# A nanobody against bacterial phosphoheptose isomerase

The starting design is a nanobody that sets all three of its binding loops (CDRs) against a largely helical face of bacterial phosphoheptose isomerase. Every structure and binding outcome here comes from a prediction model, and none has been tested in an assay.

Target: MNTDFGNRFAGLIRDQLKASAEVKLKIAETILPDILEAGQEITLRLKAGGTLFFCGNGGSAADSQHLTAELVSRLRMERAAIPAVALTTDTSILTAMANDYDYSQIFSRQVEALGRKGDVLLGISTSGNAANVIEAMKVAKRTGLYRIGLLGKNGGKLKDFVDTAVIVPSFDTQRIQEGHITIGHILCDIVEQVLFGQA

Starting nanobody: EVQLVESGGGLVQPGGSLRLSCTASGMTVRPLYYGWYRQAPGNQRELAATIFALGFPYYADSVKGRFTISRDKNTVYLQMNSLKPEDTAVYYCHLLLKISPHNYESYWGQGTQVTVSS

In silico complex, binder last:
């Protein structure tokens, strides 16, 4: 590295990569039971014919559709499609709800329309305080969906609105998001293996 | 109250087999998983095998292919084949139970001794 660019940013790069690794080790140490519960409860409901719904904002909206694709398409093995829906992708629904009602209702309305007893709602919020995710969890509760939060920091308000809270042990949003997608892939792998691994 | 009752330990020659069983009672909710841990003298307690409520097993590398975990309702079994002297340990039945909305607790049996010696 030269004395200009390299000196300024080598530490930043190294520190962020190290922090990301450390958060994943801490996940394995401290929240493994929550991840196991989430995987088990998702699998139970999918076996019974339920559907897995995802929601979240920003990077968590991207995670929602990313994880949906892993289930509908495939992750590691050739197998039948797994029923999953991202509530983050229909811009007509999102803009109509935001314009005609309120942005807090953009996911909850879709849970009301599509969710059935025995389905699963997985909400993704790094702060645990996303209002539109909270509103979706309220509808999910009264409709009988199993409620999972992929959260961070101290879990925010959402930890009290879900059946299983998976709280990434970090206060750094980007490190939390890295934990979320890692956990999401692990959950998809668990689901795939349990549903199809014993053909 | 949660109780775990183990049985099936004993003395066996290398290459032999034993079957451990553990009956769990007093749970108010379904356990997340059941497991068998083992502790050799002077060592930390280590995982040997677990089984989830759906019957999905996991094995430590040191026992994979030789041990089989299974469950029938509230009784969990560990079939131990091709036993080696290094398998000598106290084996503990374990379950993980959600005791409140956001808290899990481990419950342990008293342990059963497995000794592999000629």

Residues are numbered sequentially along each chain, without an antibody numbering scheme. The nanobody's Leu32, Tyr33, Phe52 and Leu96 cover target Pro33 and Leu36, while its Leu54 and Phe56 reach target Thr43, Leu44 and Val194. Its Arg30 and Lys98 form salt bridges with target Glu41 and Glu37, respectively.

Each candidate makes one or more swaps in the template, the best nanobody so far, and is compared with it.

## 1. How does p.Leu54Phe fare?

It ranks worse. Leu54 in CDR2 rests against target Thr43 and Leu44, but with phenylalanine the model cannot place the nanobody reliably. The ring may be too bulky for this helix surface.

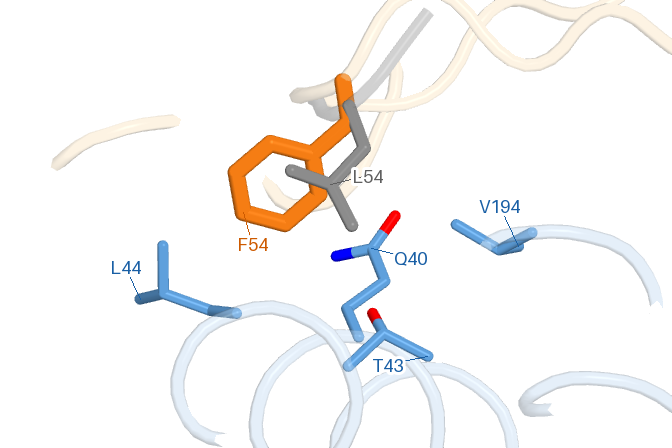
The p.Leu54Phe swap beside target Gln40, Thr43, Leu44 and Val194, with the old side chain gray, the new one orange and the target blue. Throughout, dashed lines are the polar contacts of just the one model drawn; the text follows the consensus of the predictions, so the two can differ.

## 2. What comes of p.His102Ser?

Predicted affinity is lower. His102 in CDR3 only grazes target Ala165, yet serine leaves the pose uncertain. So faint a contact does little to explain the loss.

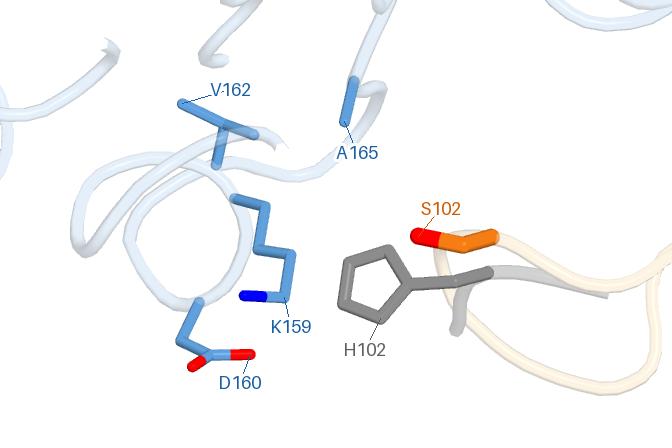
The p.His102Ser swap with target Lys159, Asp160, Val162 and Ala165.

## 3. What about p.Leu32Ile/p.Leu54Met/p.Leu96Ile?

This candidate is inferior by the score. The three leucines, one per loop, together cover target Pro33, Leu36, Glu37, Thr43 and Leu44. Their replacements are still hydrophobic, but no dependable pose emerges. Shape may matter, though no single swap can be blamed.

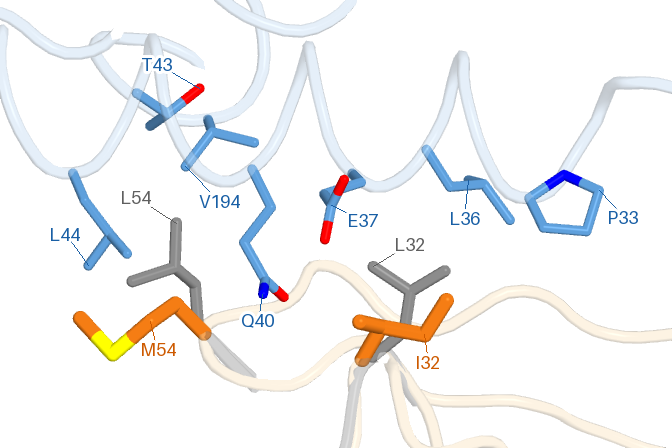
The p.Leu54Met and p.Leu32Ile swaps, overlaid on the earlier pose, near target Pro33, Leu36, Thr43 and Leu44.

## 4. Where does p.Phe56Asp land?

It ranks worse, with an uncertain pose. Phe56 in CDR2 lies against target Val194, and a short, charged aspartate is probably poor cover for that nonpolar side chain.

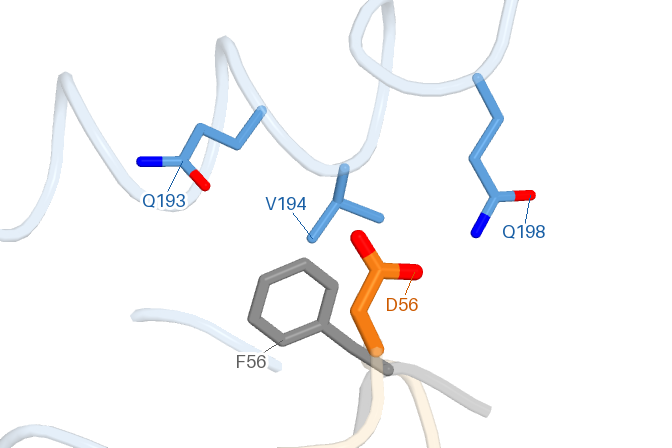
The p.Phe56Asp swap, overlaid on the earlier pose, with target Gln193, Val194 and Gln198.

## 5. How does p.Leu32Arg/p.Phe52Gly/p.Phe56Ile compare?

Predicted affinity falls. Leu32 and Phe52 share target Leu36, and Phe56 meets target Val194. The model now finds no trustworthy placement, plausibly because a charge and a gap disrupt the hydrophobic packing, but the three effects cannot be separated.

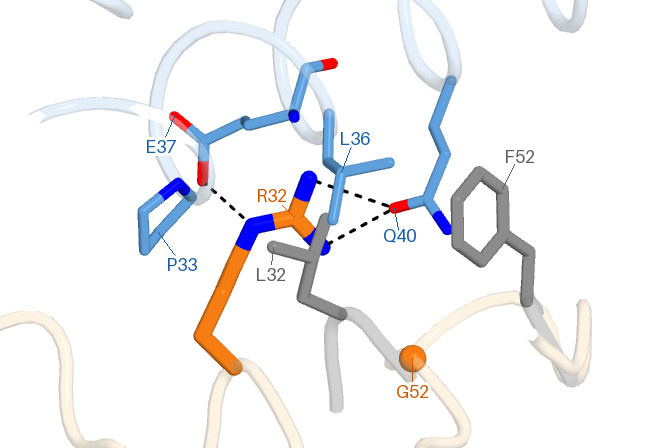
The p.Leu32Arg and p.Phe52Gly swaps with target Pro33, Leu36, Glu37 and Gln40.

## 6. What does p.Leu54Val do?

It ranks better and becomes the template. Valine gives up leucine's contact with target Thr43, keeps Leu44, and adds Val194 and a backbone hydrogen bond to target Lys47. A compact hydrophobic side chain seems to let CDR2 settle more snugly.

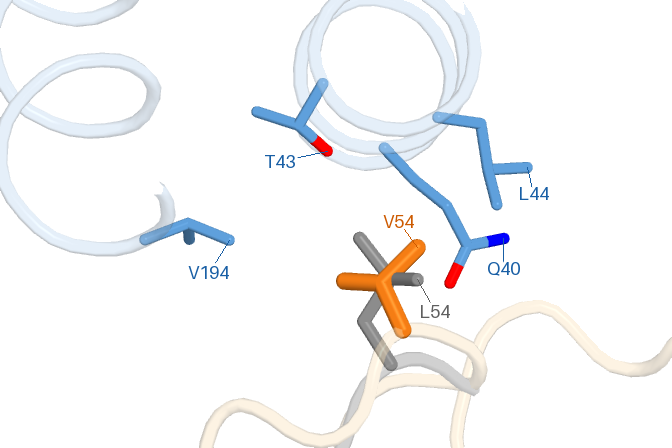
The p.Leu54Val swap with target Gln40, Thr43, Leu44 and Val194.

## 7. What follows from p.His102Asn?

Predicted affinity is higher, and the swap is kept. In this template histidine leans on target Ala165, whereas asparagine hydrogen-bonds to that residue's backbone and to target Asp34. Its amide appears to link two partners that the shorter serine may be unable to span.

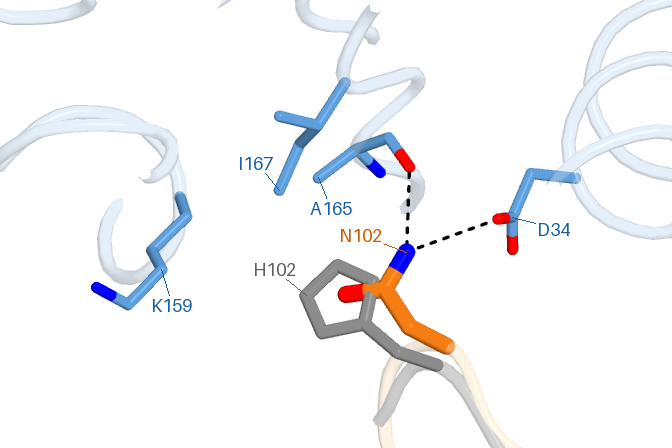
The p.His102Asn swap with target Asp34, Lys159, Ala165 and Ile167.

## 8. How does p.Leu32Arg perform alone?

It is far inferior by the score. Leu32 in CDR1 sits against target Pro33, Leu36 and Glu37, and arginine leaves no reliable pose. Despite the nearby glutamate, this spot seems to need nonpolar packing more than a complementary charge.

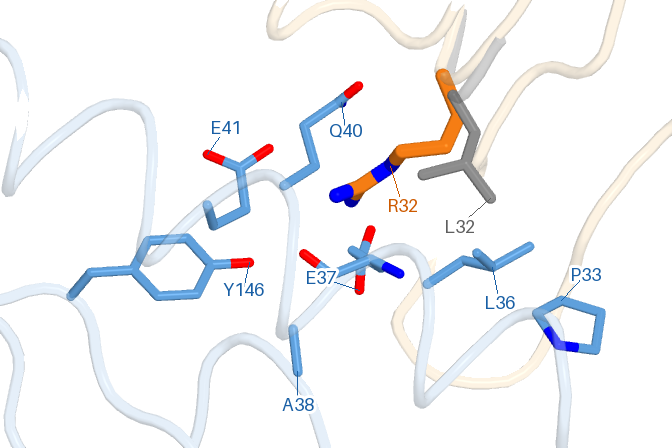
The p.Leu32Arg swap, overlaid on the earlier pose, near target Pro33, Leu36, Glu37 and Glu41.

## 9. What happens with p.Pro31Trp?

The candidate ranks much worse. Pro31 in CDR1 just brushes target Gln40, and tryptophan makes no lasting contact with the target. The contacts alone do not account for so large a drop.

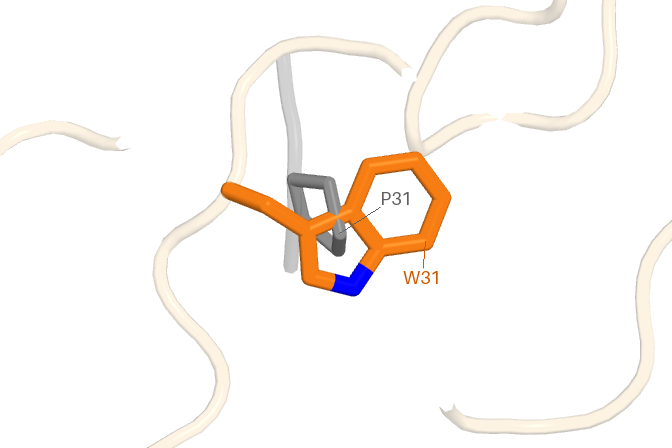
The p.Pro31Trp swap, with no target residue near enough to draw.

## 10. And with p.Pro31Asp?

Predicted affinity is much lower, and the pose is in doubt. Since two very different replacements both cost heavily, proline's rigid ring may be shaping the loop for its neighbors Arg30 and Leu32.

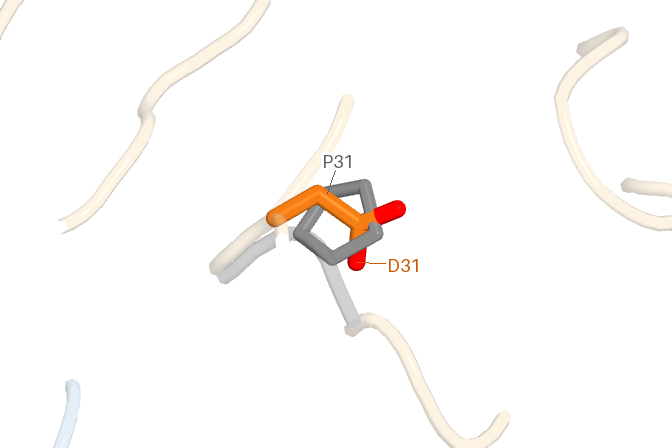
The p.Pro31Asp swap, with no target residue within drawing range.

## 11. Where does p.Val54Glu stand?

It is inferior by the score. Glutamate still touches target Leu44 but loses valine's contacts with target Val194 and Lys47. The nanobody's Phe56 and Pro57 also part from target Gln193 and Ala199. A charge in this nonpolar patch probably unsettles CDR2.

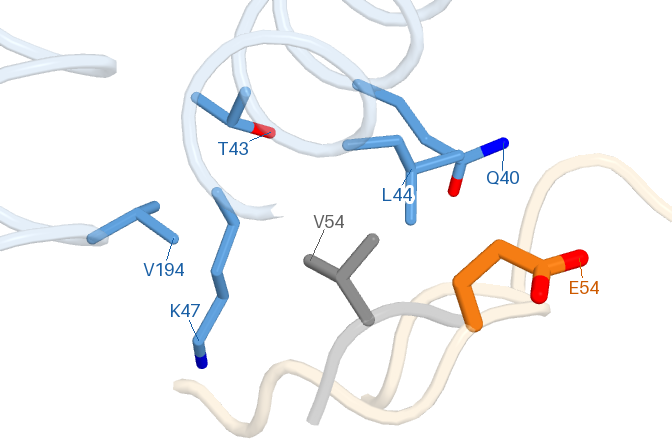
The p.Val54Glu swap with target Gln40, Thr43, Leu44, Lys47 and Val194.

## 12. What is the result of p.Pro57Lys/p.Pro101Leu?

The pair ranks better and enters the template. Lys57 trades proline's contact with target Ala199 for a backbone hydrogen bond to target Gln198. In CDR3, where Pro101 had no consistent partner, leucine reaches target Lys159 and Ala165. Val54 also gains target Gln40 and Thr43, while Phe56 leaves target Gln193. The broader packing may help, but neither swap is tested alone.

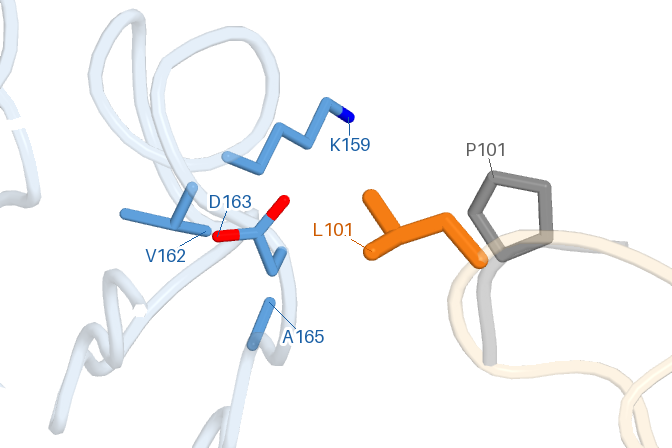
The p.Pro101Leu swap with target Lys159, Val162, Asp163 and Ala165.

## 13. How does p.Phe56Leu/p.Leu96Tyr/p.Leu101Met turn out?

It is superior by the score, and all three swaps carry forward. Leu56 keeps target Val194 and exchanges Gln198 for Ala199. Tyr96 presses on target Pro33, which leucine only skimmed in the template. Flexible Met101 leaves target Lys159 to lie along Val162, Thr164 and Ala165.

Arg30 also gains target Leu44, while Leu32 and Tyr104 lose contacts with target Glu37. Better nonpolar fit is a likely reason, though the credit belongs to the set.

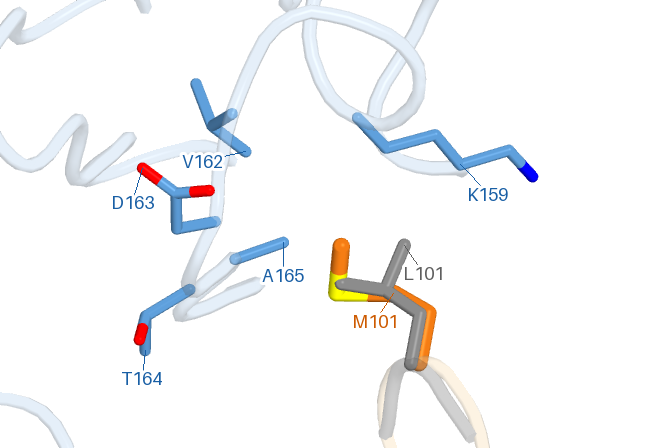
The p.Leu101Met swap with target Lys159, Val162, Asp163, Thr164 and Ala165.

## 14. What does p.Arg30Leu/p.Val54Pro bring?

Predicted affinity drops sharply. Leu30 makes no stable target contact, forfeiting arginine's salt bridge to target Glu41, although it also removes a like charge near target Arg45. Valine met target Gln40, Thr43, Leu44 and Val194, whereas proline, which has no backbone NH to donate, scarcely reaches Leu44. Either loss could be responsible.

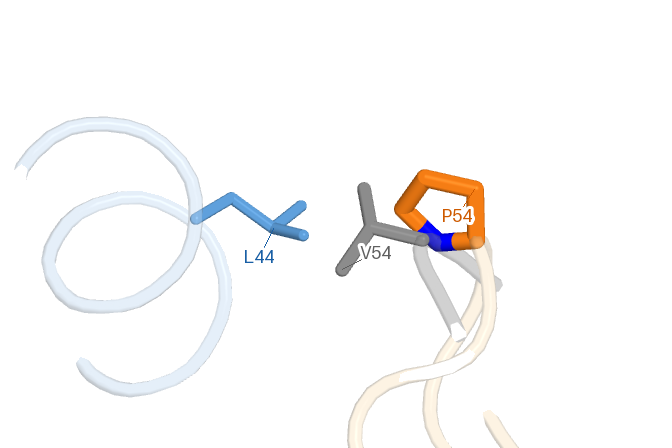
The p.Val54Pro swap beside target Leu44, with the old binder overlaid on the new pose.

## 15. How does p.Lys98Ile rank?

It ranks far worse, with no dependable pose. Lys98 in CDR3 forms a salt bridge with target Glu37 and a hydrogen bond to the backbone of target Asp163. Isoleucine's side chain can do neither, which likely removes an anchor between the target's helix and loop.

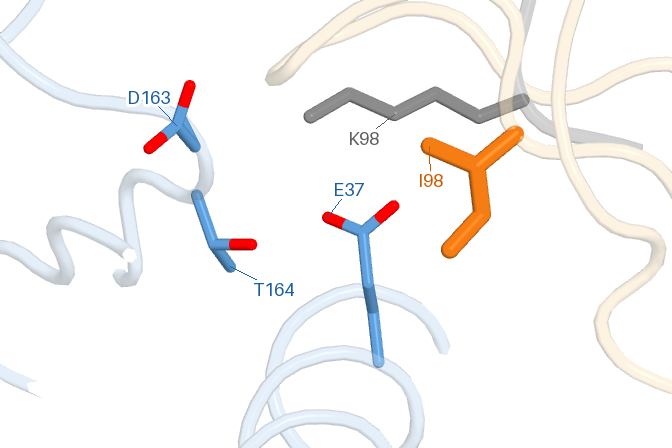
The p.Lys98Ile swap, overlaid on the earlier pose, with target Glu37, Asp163 and Thr164.

## 16. What becomes of p.Leu56Phe/p.Asn102His/p.Tyr104Trp?

The score marks it as far inferior. Phe56 holds target Val194 but loses Ala199. His102 replaces asparagine's two hydrogen bonds with glancing contacts. Trp104, in CDR3, keeps tyrosine's contact with target Pro33 and hydrogen bond to target Asp34. Histidine is a suspect, given candidate 7, but its share is not isolated here.

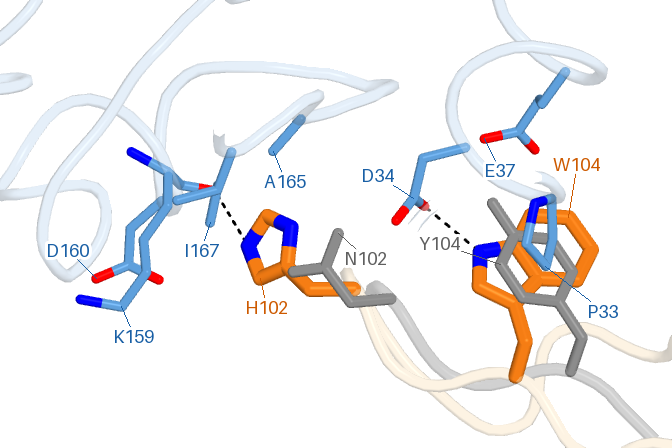
The p.Asn102His and p.Tyr104Trp swaps near target Pro33, Asp34, Glu37 and Ala165.

## 17. How does p.Phe52Leu/p.Tyr104Lys do?

Predicted affinity is far lower, and the placement becomes unreliable. Phe52 covers target Leu36, while Tyr104 rests on target Pro33 and Asp34 and hydrogen-bonds to the latter. Lysine could in principle pair with that aspartate, but losing one or both rings apparently matters more.

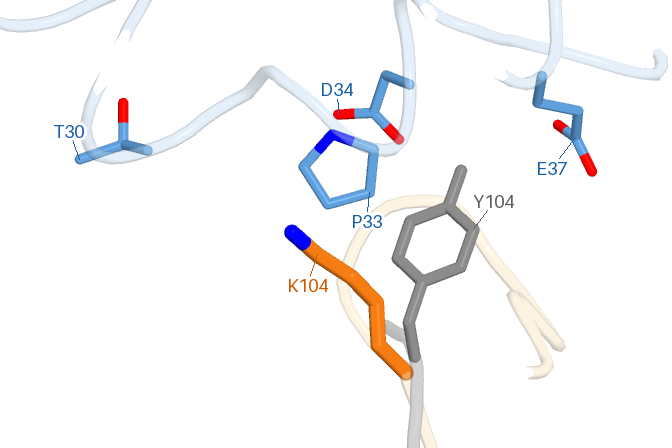
The p.Tyr104Lys swap, overlaid on the earlier pose, with target Thr30, Pro33, Asp34 and Glu37.

## 18. What is the effect of p.Tyr96Gly?

It ranks much worse. Glycine loses tyrosine's contact with target Pro33. Leu32 also comes away from target Pro33 and Leu36, and Tyr33 from target Leu36, despite some regained contact with target Glu37. The side chain at position 96 seems to support the surrounding hydrophobic cluster.

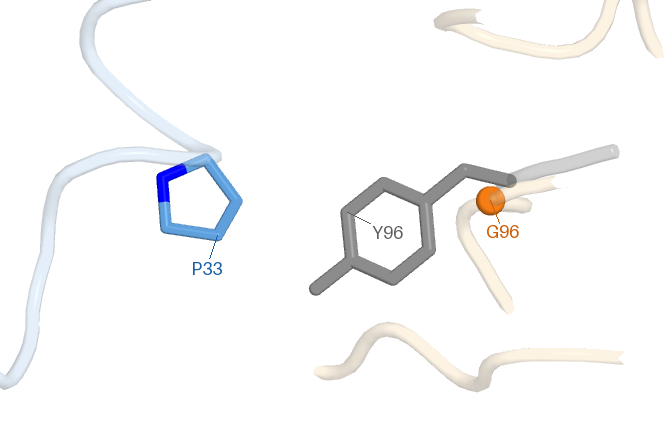
The p.Tyr96Gly swap beside target Pro33.

## The resulting design

Candidate 13 is the best overall, ranking far better than the start, with a confidently predicted interface. It carries p.Leu54Val/p.Phe56Leu/p.Pro57Lys/p.Leu96Tyr/p.Pro101Met/p.His102Asn.

Final nanobody: EVQLVESGGGLVQPGGSLRLSCTASGMTVRPLYYGWYRQAPGNQRELAATIFAVGLKYYADSVKGRFTISRDKNTVYLQMNSLKPEDTAVYYCHLYLKISMNNYESYWGQGTQVTVSS

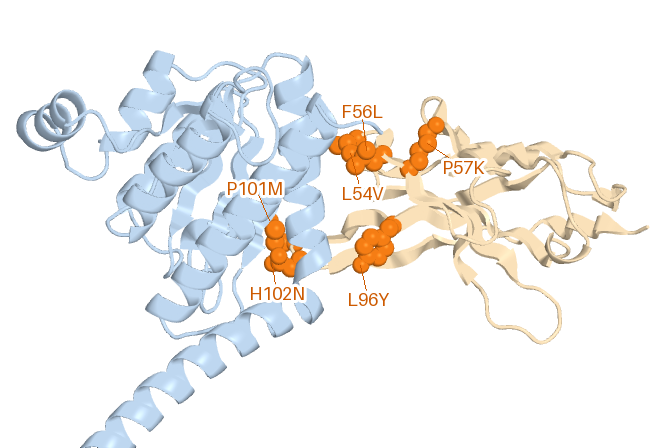
The final complex, with the target pale blue, the nanobody pale orange and side chains that differ from the start as orange spheres.

## What this target wants from a binder

The predictions favor hydrophobic cover over target Pro33 and Leu36, supplied by the binder's Leu32, Tyr33, Phe52, Tyr96 and Tyr104. Around target Leu44 and Val194, they favor compact valine at binder position 54 and a nonpolar residue at 56. Binder Met101 lies well along target Val162 to Ala165, although its separate benefit is untested.

Polar anchors complete the modelled interface. Binder Lys98 pairs with target Glu37, and binder Arg30 with target Glu41. Binder Asn102 links target Asp34 to the Ala165 backbone, and the CDR2 backbone hydrogen-bonds to target Gln40.

On the binder, the predictions argue against arginine at 32, acidic residues at 54 or 56, phenylalanine at 54, serine at 102, glycine at 96 and loss of the charge at 98. They also favor keeping Pro31, even though it makes almost no contact with the target.